An aspartate on an exposed helix sat at the heart of this site on a bacterial transcriptional repressor, with a histidine one turn away and a strand and an arginine-bearing loop nearby. The binder was an antibody Fv, with its heavy chain (HC) and light chain (LC) each numbered sequentially.

Target: MTENIATSQLDPADLLRQAGLRVTAGRVAVIKHLQSNPHTNADNLLIHVRQEIGAMSRQAMYDALHALADAGVVRVAQLDQRSVLYEINHGDNHHHLVCRSCGQIEDVPCAIGHAPCLEPVIDHGFLVDEAEVIYRGTCASCLAAAK

Starting Fv: VH: EVKLHQSGAELVNPGASVKISCKAPGYNFLLPKTEWVKQRPGHGLEWIGEIYPYDGYTNYNEKFKDKATFTADTSSNTAYMQLSSLTSDDSAVYYCAKGRTIYWGQGTTVTVSS VL: DIELTQSPSSMYASLGERVTITCKASQDIDNLLNWFQQKPGKSPKTLIYHADNLMDGVPSRFSGSGSGQDYSLIISSLEFEDMGIYYCLQYDDKPRTFGGGTKLELK

Structure prediction before any mutation:
């Protein structure tokens, strides 16, 4: 058993099959892009996917993203009221740091390496499988600029 | 077990509108959309459509495109379906569902009086 | 629209009997099919998802099988609490569509 393998980087077609989804070129292209480029909005994703597979309508992009989100292959990170960002669901329960000044986003892994890394004191009988934390502050670049 | 709570039964006049709510306990990225289903005695189940609250995207069954309108309030984790121009054919139990129709709300009975 | 044809539309069965309910799709739906149960006055309860995956908390006497256009729900040994109406649902294409239901009654 190989301990170093990033199982979250499975072949896109295998991810689709494991999630009970038909394998399509559009879905594969979306997964490939998000595996290398987390926190991508739908408009930027469409641009990249069109560069890779030629044509894709805006409707087909949203259909692909919705199918992937429905099946839990991707997750939606809504870091403010207008920012809908997509990323591969790794099951690792990572968090986000957001700069109040420039909007820079950085991932912060959970210290304990599994989900959820923050457990409620009372779970009310829930099976708790995620904790979402957004840290807000000032990034190093904006701090430097304030000197 | 996912608990979806729907608004209560409605008795309405023909030609009126009604708005049904479906509240989830919180945002769950594994359950990103809300779907709506109509059930009438003797007519089985009919999928009305779906809404993705985070981007506002909707898909309607063509049969219901001029009947139903979906909205959502992400801050309260509540989806809504408005039914317009009600007739006796709209009398039914309406369900919300999540997880590709795996988790179902308790149902909302709409009765259109004559 | 993808049509789902359930058979039988109703049936009587005895306790302990093996029950098979079928759902035939008008086209290949690639196992994108759920089974659910509805008891009188109650909301639907999903039993099987993706053709053959048992929901947590559903008794192991329930199973699903099939592929392509032909799917089955099987109750290996009928129990009293299994009475109700069973439906299939496809989620391969939109609109999502349902089978006509199979009413299962105790003999």
């Amino acid at each position: 058993m190989t301990e170093n393998i990033a199982t979250s980087q499975l072949d896109p077609a295998d991810l689709l099959r494991q999630a009970g989804l038909r394998v399509t070129a559009g879905r594969v292209a979306v997964i490939k892009h998000l595996q290398s480029n987390p926190h991508t909005n739908a408009d930027n994703l469409l641009i990249h996917v069109r560069q890779e597979i030629g044509a894709m309508s805006r409707q087909a992009m949203y259909d692909a993203l919705h199918a992937l989100a429905d099946a839990g292959v991707v997750r939606v990170a809504q870091l403010d009221q207008r920012s809908v960002l997509y990323e591969i669901n790794h099951g690792d329960n990572h968090h986000h740091l957001v700069c109040r000044s420039c909007g820079q986003i950085e991932d912060v892994p959970c210290a304990i390496g599994h989900a959820p890394c923050l457990e409620p004191v009372i779970d009310h009988g829930f099976l708790v499988d995620e904790a979402e934390v957004i840290y807000r502050g000032t990034c190093a670049s904006c701090l430097a600029a304030a000197k | 077990e996912v608990k979806l709570h729907q608004s209560g039964a409605e008795l309405v006049n023909p030609g009126a509108s009604v708005k049904i709510s479906c509240k989830a306990p919180g945002y769950n990225f594994l359950l990103p959309k809300t779907e709506w289903v109509k059930q009438r005695p003797g007519h089985g189940l009919e999928w009305i459509g779906e809404i993705y609250p985070y981007d506002g995207y909707t898909n309607y069954n063509e049969k219901f495109k001029d009947k139903a309108t979906f909205t959502a309030d992400t801050s309260s984790n509540t989806a809504y379906m408005q039914l317009s121009s009600l007739t006796s054919d709209d009398s039914a139990v309406y369900y919300c569902a999540k997880g590709r129709t795996i988790y179902w709300g308790q149902g909302t009975t709409v009765t259109v009086s004559s | 629209d993808i049509e789902l044809t359930q058979s039988p539309s109703s049936m009587y069965a005895s306790l302990g009997e093996r029950v098979t309910i079928t759902c035939k799709a008008s086209q290949d739906i690639d196992n994108l099919l759920n089974w659910f149960q509805q008891k009188p006055g109650k909301s639907p309860k999903t039993l099987i998802y993706h053709a053959d995956n048992l929901m947590d908390g559903v008794p192991s006497r329930f199973s699903g099988s099939g592929s392509g256009q032909d799917y089955s729900l099987i109750i290996s040994s009928l129990e009293f609490e299994d009475m109700g109406i069973y439906y299939c649902l496809q989620y391969d294409d939109k609109p999502r569509t349902f089978g006509g239901g199979t009413k299962l009654e105790l003999k």

All structures and outcomes here came from computational prediction, and nothing was measured.

At the start, target Asp70 was surrounded by HC Pro32, Lys33, Tyr52 and Arg100. HC Tyr54 lay against target Val76, Val84 and Tyr86, while the LC met the target loop at Gly20 and Arg22.

Trial 1, LC L32Q, left predicted binding about the same. The leucine had only grazed target Gly20 and Arg22, whereas glutamine hydrogen-bonded to the Gly20 backbone. Elsewhere, HC Phe29 lost contact with target Glu130, possibly offsetting that gain. The starting design remained the parent.

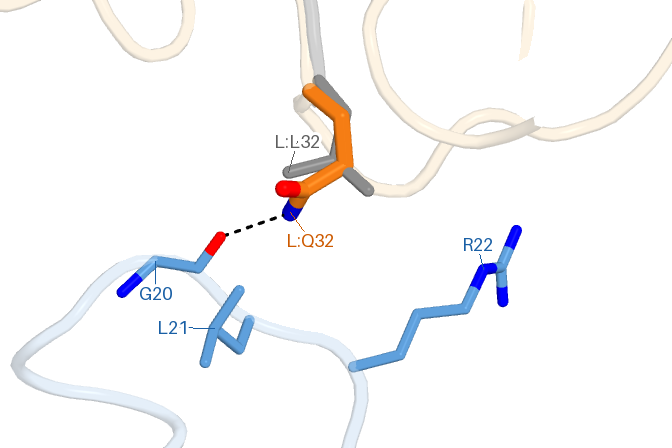
LC L32Q beside target Gly20, Leu21 and Arg22, with the old side chain gray, the new one orange and target residues blue. Dashes in these pictures mark polar contacts in a single prediction; only those that persist from model to model count as bonds in the text.

Trial 2, HC P32R, underperformed in silico. Proline had rested against target Ala69 and Asp70. Arginine might seem a natural partner for an aspartate, but the variant could not be placed reliably on the target, leaving the cause unclear.

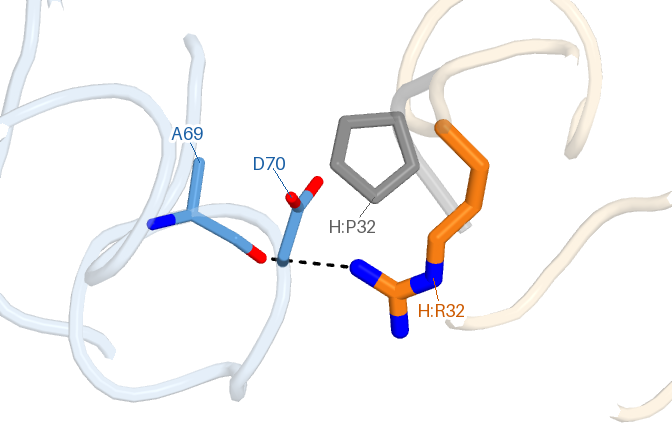
HC P32R with target Ala69 and Asp70.

Trial 3 combined HC K33V and Y57H, and predicted binding was much weaker. Lys33 had formed a salt bridge with target Asp70. Tyr57 had hydrogen-bonded to target Gln59 and lain along Tyr62 and His66. No trustworthy complex emerged, and the two edits' effects could not be separated.

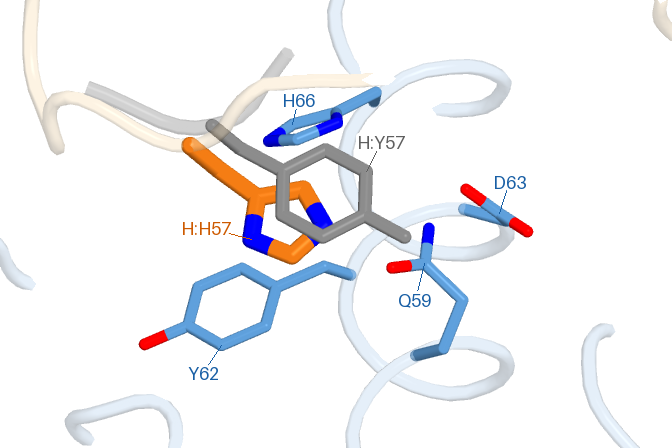
HC Y57H with target Gln59, Tyr62, Asp63 and His66.

In trial 4, HC Y54V had a strongly negative predicted effect. The tyrosine ring had covered target Val76, Val84 and Tyr86. A short, branched valine probably could not span that patch, although the binding mode was too uncertain to check.

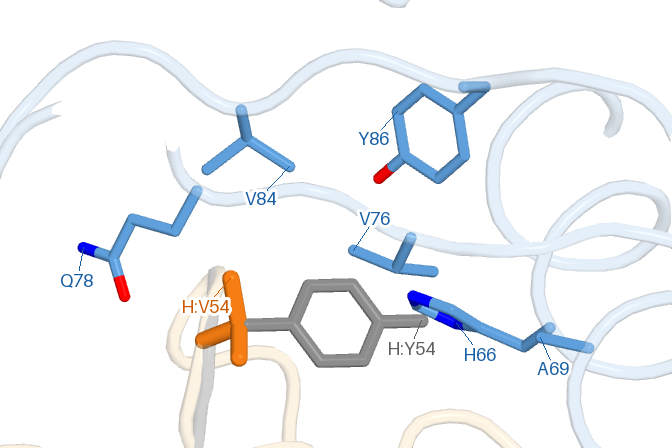
HC Y54V near target Val76, Val84 and Tyr86.

Trial 5 paired HC L31N with Y54A and outperformed the parent in silico. Leu31 had made no consistent contact, but asparagine lay against target Arg75 and Val76 and hydrogen-bonded to the Val76 backbone. Alanine kept only the Val76 contact of the former tyrosine.

The Fv also shifted. HC Leu30 reached target Gln78, HC Asp55 met Tyr62, and HC Arg100 bonded to the Asp70 backbone. HC Phe29 left Arg75 and Glu130, and LC Asp28 lost its bond to Arg22. A large ring at HC 54 was evidently dispensable in this arrangement, perhaps because asparagine offered another hold on the strand. Neither edit was tried alone, and both went into the new parent.

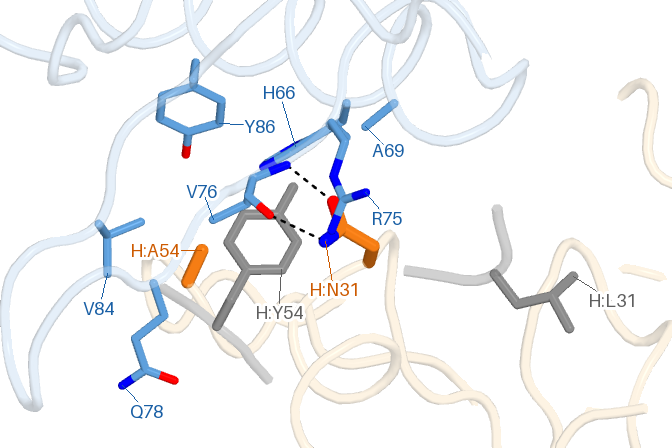
HC L31N and Y54A with target Arg75, Val76, Val84 and Tyr86.

Trial 6, HC K33R, was predicted to impair binding severely. Arginine preserved the charge that lysine had paired with target Asp70, yet gave no dependable model of the complex. Its bulkier guanidinium group may have fitted poorly against the helix.

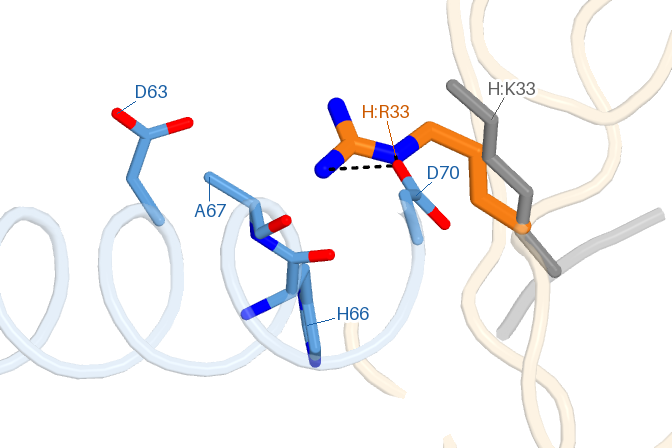
HC K33R near target Asp63, His66 and Asp70.

With HC P32K in trial 7, predicted binding was stronger. Proline had offered only packing, while lysine hydrogen-bonded to the backbone of target Ala69 and Asp70 and still touched Asp70. Carbonyls near the end of a helix often lack partners, which could explain why a donor suited this spot.

The Fv moved again, and HC Lys33 gained contact with target His66 and a backbone hydrogen bond with Asp70. HC Tyr52 let go of Asp70, HC Leu30 left Gln78, and HC Glu50 came close to the like-charged Asp63. Arginine at HC 32 had been tried on a different parent, so its contrast with lysine could reflect either shape or context. Lys32 was carried forward.

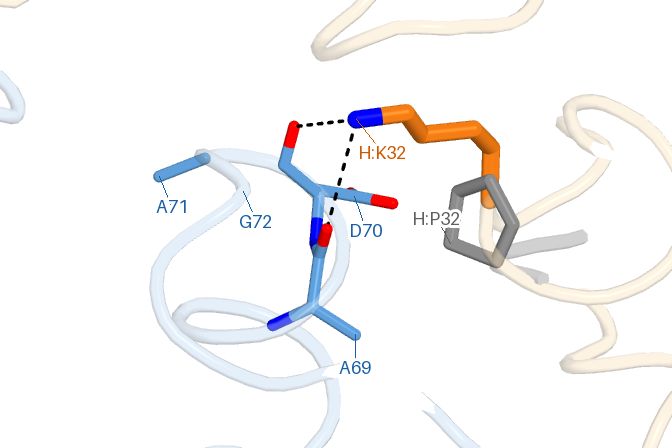
HC P32K with target Ala69, Asp70, Ala71 and Gly72.

Trial 8 returned to LC L32Q, and the predicted effect was positive. Glutamine again replaced a glancing contact with a hydrogen bond to the target Gly20 backbone. HC Leu30 regained Gln78, while LC Asp92 lost some packing against Arg22. The same bond had brought no net gain in trial 1, so its value seemed to depend on how the rest of the Fv sat. The edit joined the parent.

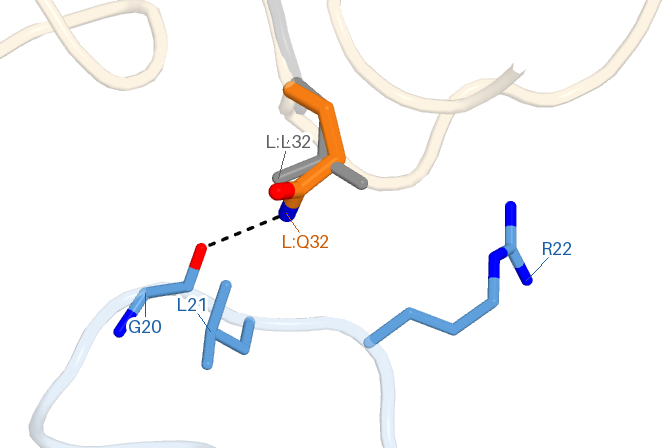
LC L32Q with target Gly20, Leu21 and Arg22.

Trial 9, HC K33V alone, performed on a par with the parent in silico and was not kept. Valine gave up the salt bridge but preserved the packing on target His66 and Asp70 and the backbone hydrogen bond with Asp70. HC Leu30 lost Gln78. Together with trial 6, this suggested that fit mattered more than charge here. It did not prove Y57H responsible for trial 3, because the parent had changed.

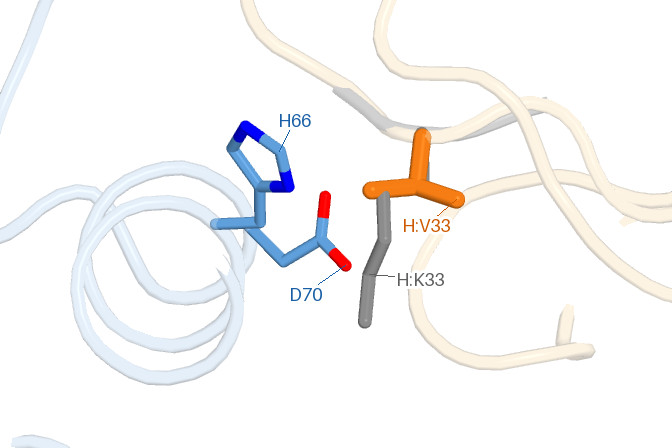
HC K33V with target His66 and Asp70.

For HC Y57F plus LC Y91R in trial 10, the predicted effect was neutral. Phenylalanine lay against target Gln59, Tyr62 and His66 just as tyrosine had, suggesting that the ring did the work. LC 91 traded a faint contact with Gly20 for one with Asp70, and HC Lys33 lost its salt bridge. The parent stayed.

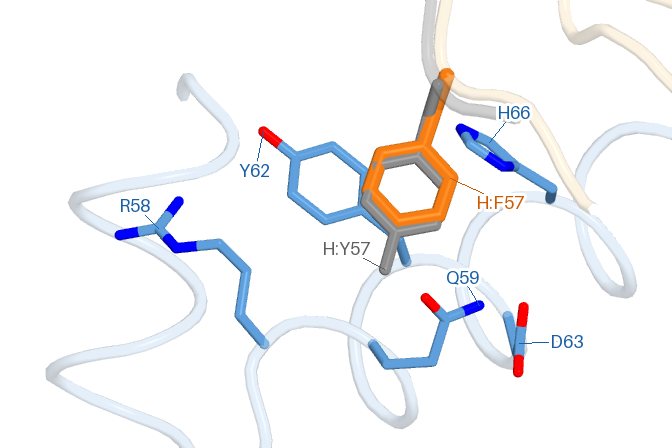
HC Y57F with target Gln59, Tyr62 and His66.

Trial 11, HC K32G, gave weaker predicted binding. Glycine lost the lysine's bonds to the backbone of target Ala69 and Asp70 and scarcely reached either residue. HC Tyr52 recovered its hydrogen bond to Asp70 but left Ala69, and HC Lys33 left His66. The recovered bond apparently could not make up for the missing side chain and a more flexible loop.

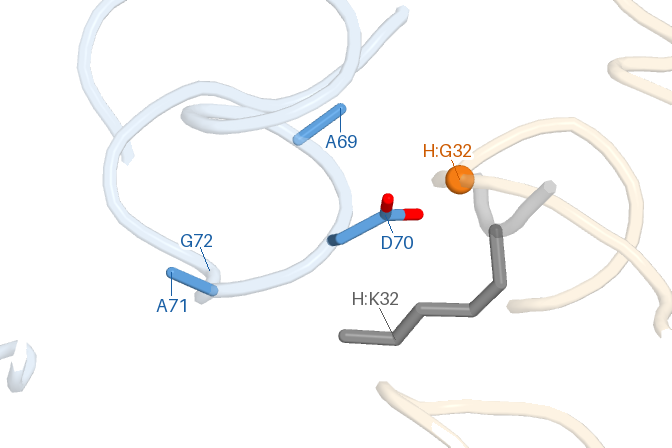
HC K32G with target Ala69, Asp70, Ala71 and Gly72.

HC D55Y, in trial 12, underperformed badly in silico. Aspartate had touched target Tyr62 and hydrogen-bonded to His66 and Tyr86. Tyrosine would probably have disrupted those bonds and crowded the space, but there was no reliable complex to confirm it.

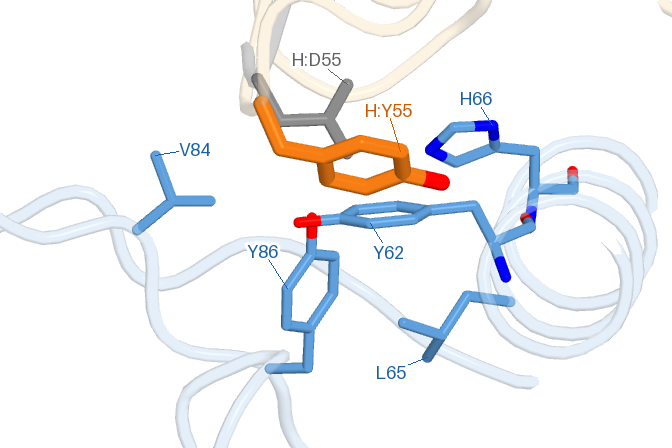
HC D55Y laid onto the parent's pose, near target Tyr62, His66 and Tyr86.

Trial 13 brought HC K32Y together with LC Y91L, and predicted binding hardly changed. Tyr32 packed against target Asp70 without the lysine's backbone bonds, while Leu91 lost the faint touch on Gly20. Broader packing may have substituted for hydrogen bonding at HC 32, though the second edit blurred that reading. Neither was adopted.

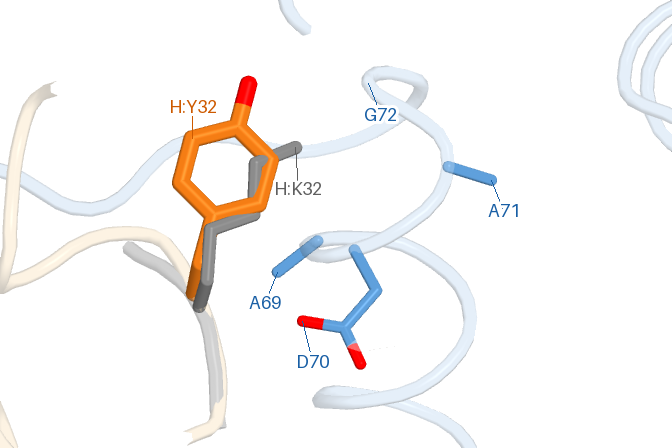
HC K32Y with target Ala69, Asp70, Ala71 and Gly72.

Trial 14, HC Y52F, was predicted to improve binding and was kept. Both rings packed against target His66, Ala69 and Val76, so the contacts did not explain the gain. The hydroxyl no longer bonded to Asp70 in this parent, and removing it may have avoided burying an unpartnered polar group.

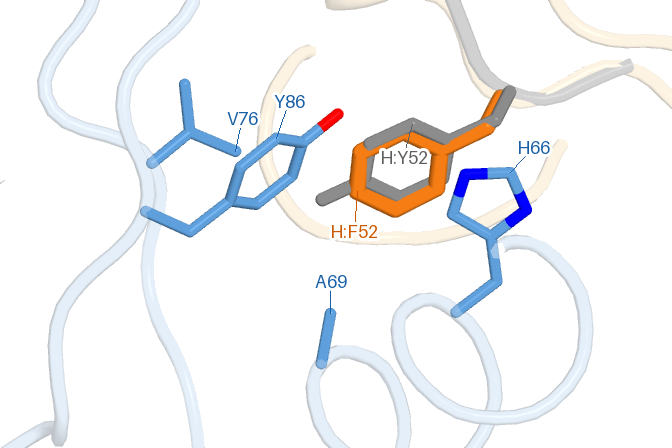
HC Y52F with target His66, Ala69, Val76 and Tyr86.

That variant was the best overall, carrying HC L31N, P32K, Y52F and Y54A plus LC L32Q. Its interface was confidently modelled, and its predicted binding was much stronger than at the start.

Final Fv: VH: EVKLHQSGAELVNPGASVKISCKAPGYNFLNKKTEWVKQRPGHGLEWIGEIFPADGYTNYNEKFKDKATFTADTSSNTAYMQLSSLTSDDSAVYYCAKGRTIYWGQGTTVTVSS VL: DIELTQSPSSMYASLGERVTITCKASQDIDNQLNWFQQKPGKSPKTLIYHADNLMDGVPSRFSGSGSGQDYSLIISSLEFEDMGIYYCLQYDDKPRTFGGGTKLELK

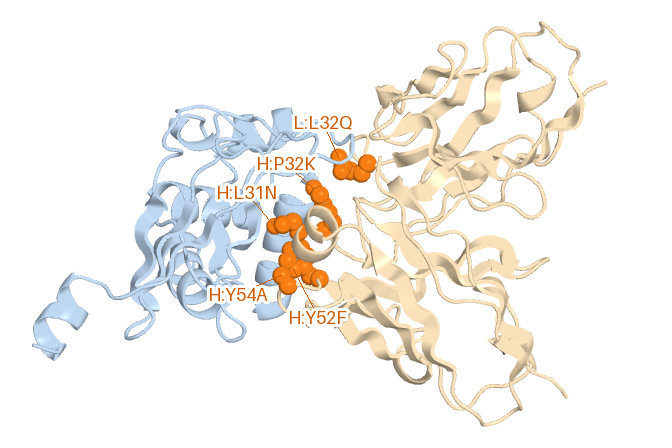
The final complex, with the target pale blue, the binder pale orange and side chains that differed from the start as orange spheres.

For this target, the predictions favored hydrogen bonds to exposed backbone: HC Asn31 (introduced with Ala54) to target Val76, HC Lys32 to Ala69 and Asp70, and LC Gln32 to Gly20. They also favored aromatic rings along the helix, with phenylalanine at HC 52 and tyrosine or phenylalanine at HC 57, and a small polar HC Asp55 between target His66 and Tyr86. HC 33 took lysine or valine against Asp70 in the later parent. Salt bridges from LC Asp92 to target Arg22 and LC Lys94 to Asp63 completed the interface but went untested.

The choices to avoid, by these predictions, were arginine at HC 33, tyrosine at HC 55 and glycine at HC 32. On the starting design, they also included arginine at HC 32, valine at HC 54 and the K33V/Y57H pair. An edit's predicted value could change with the parent, so those deserved a fresh check whenever the Fv shifted.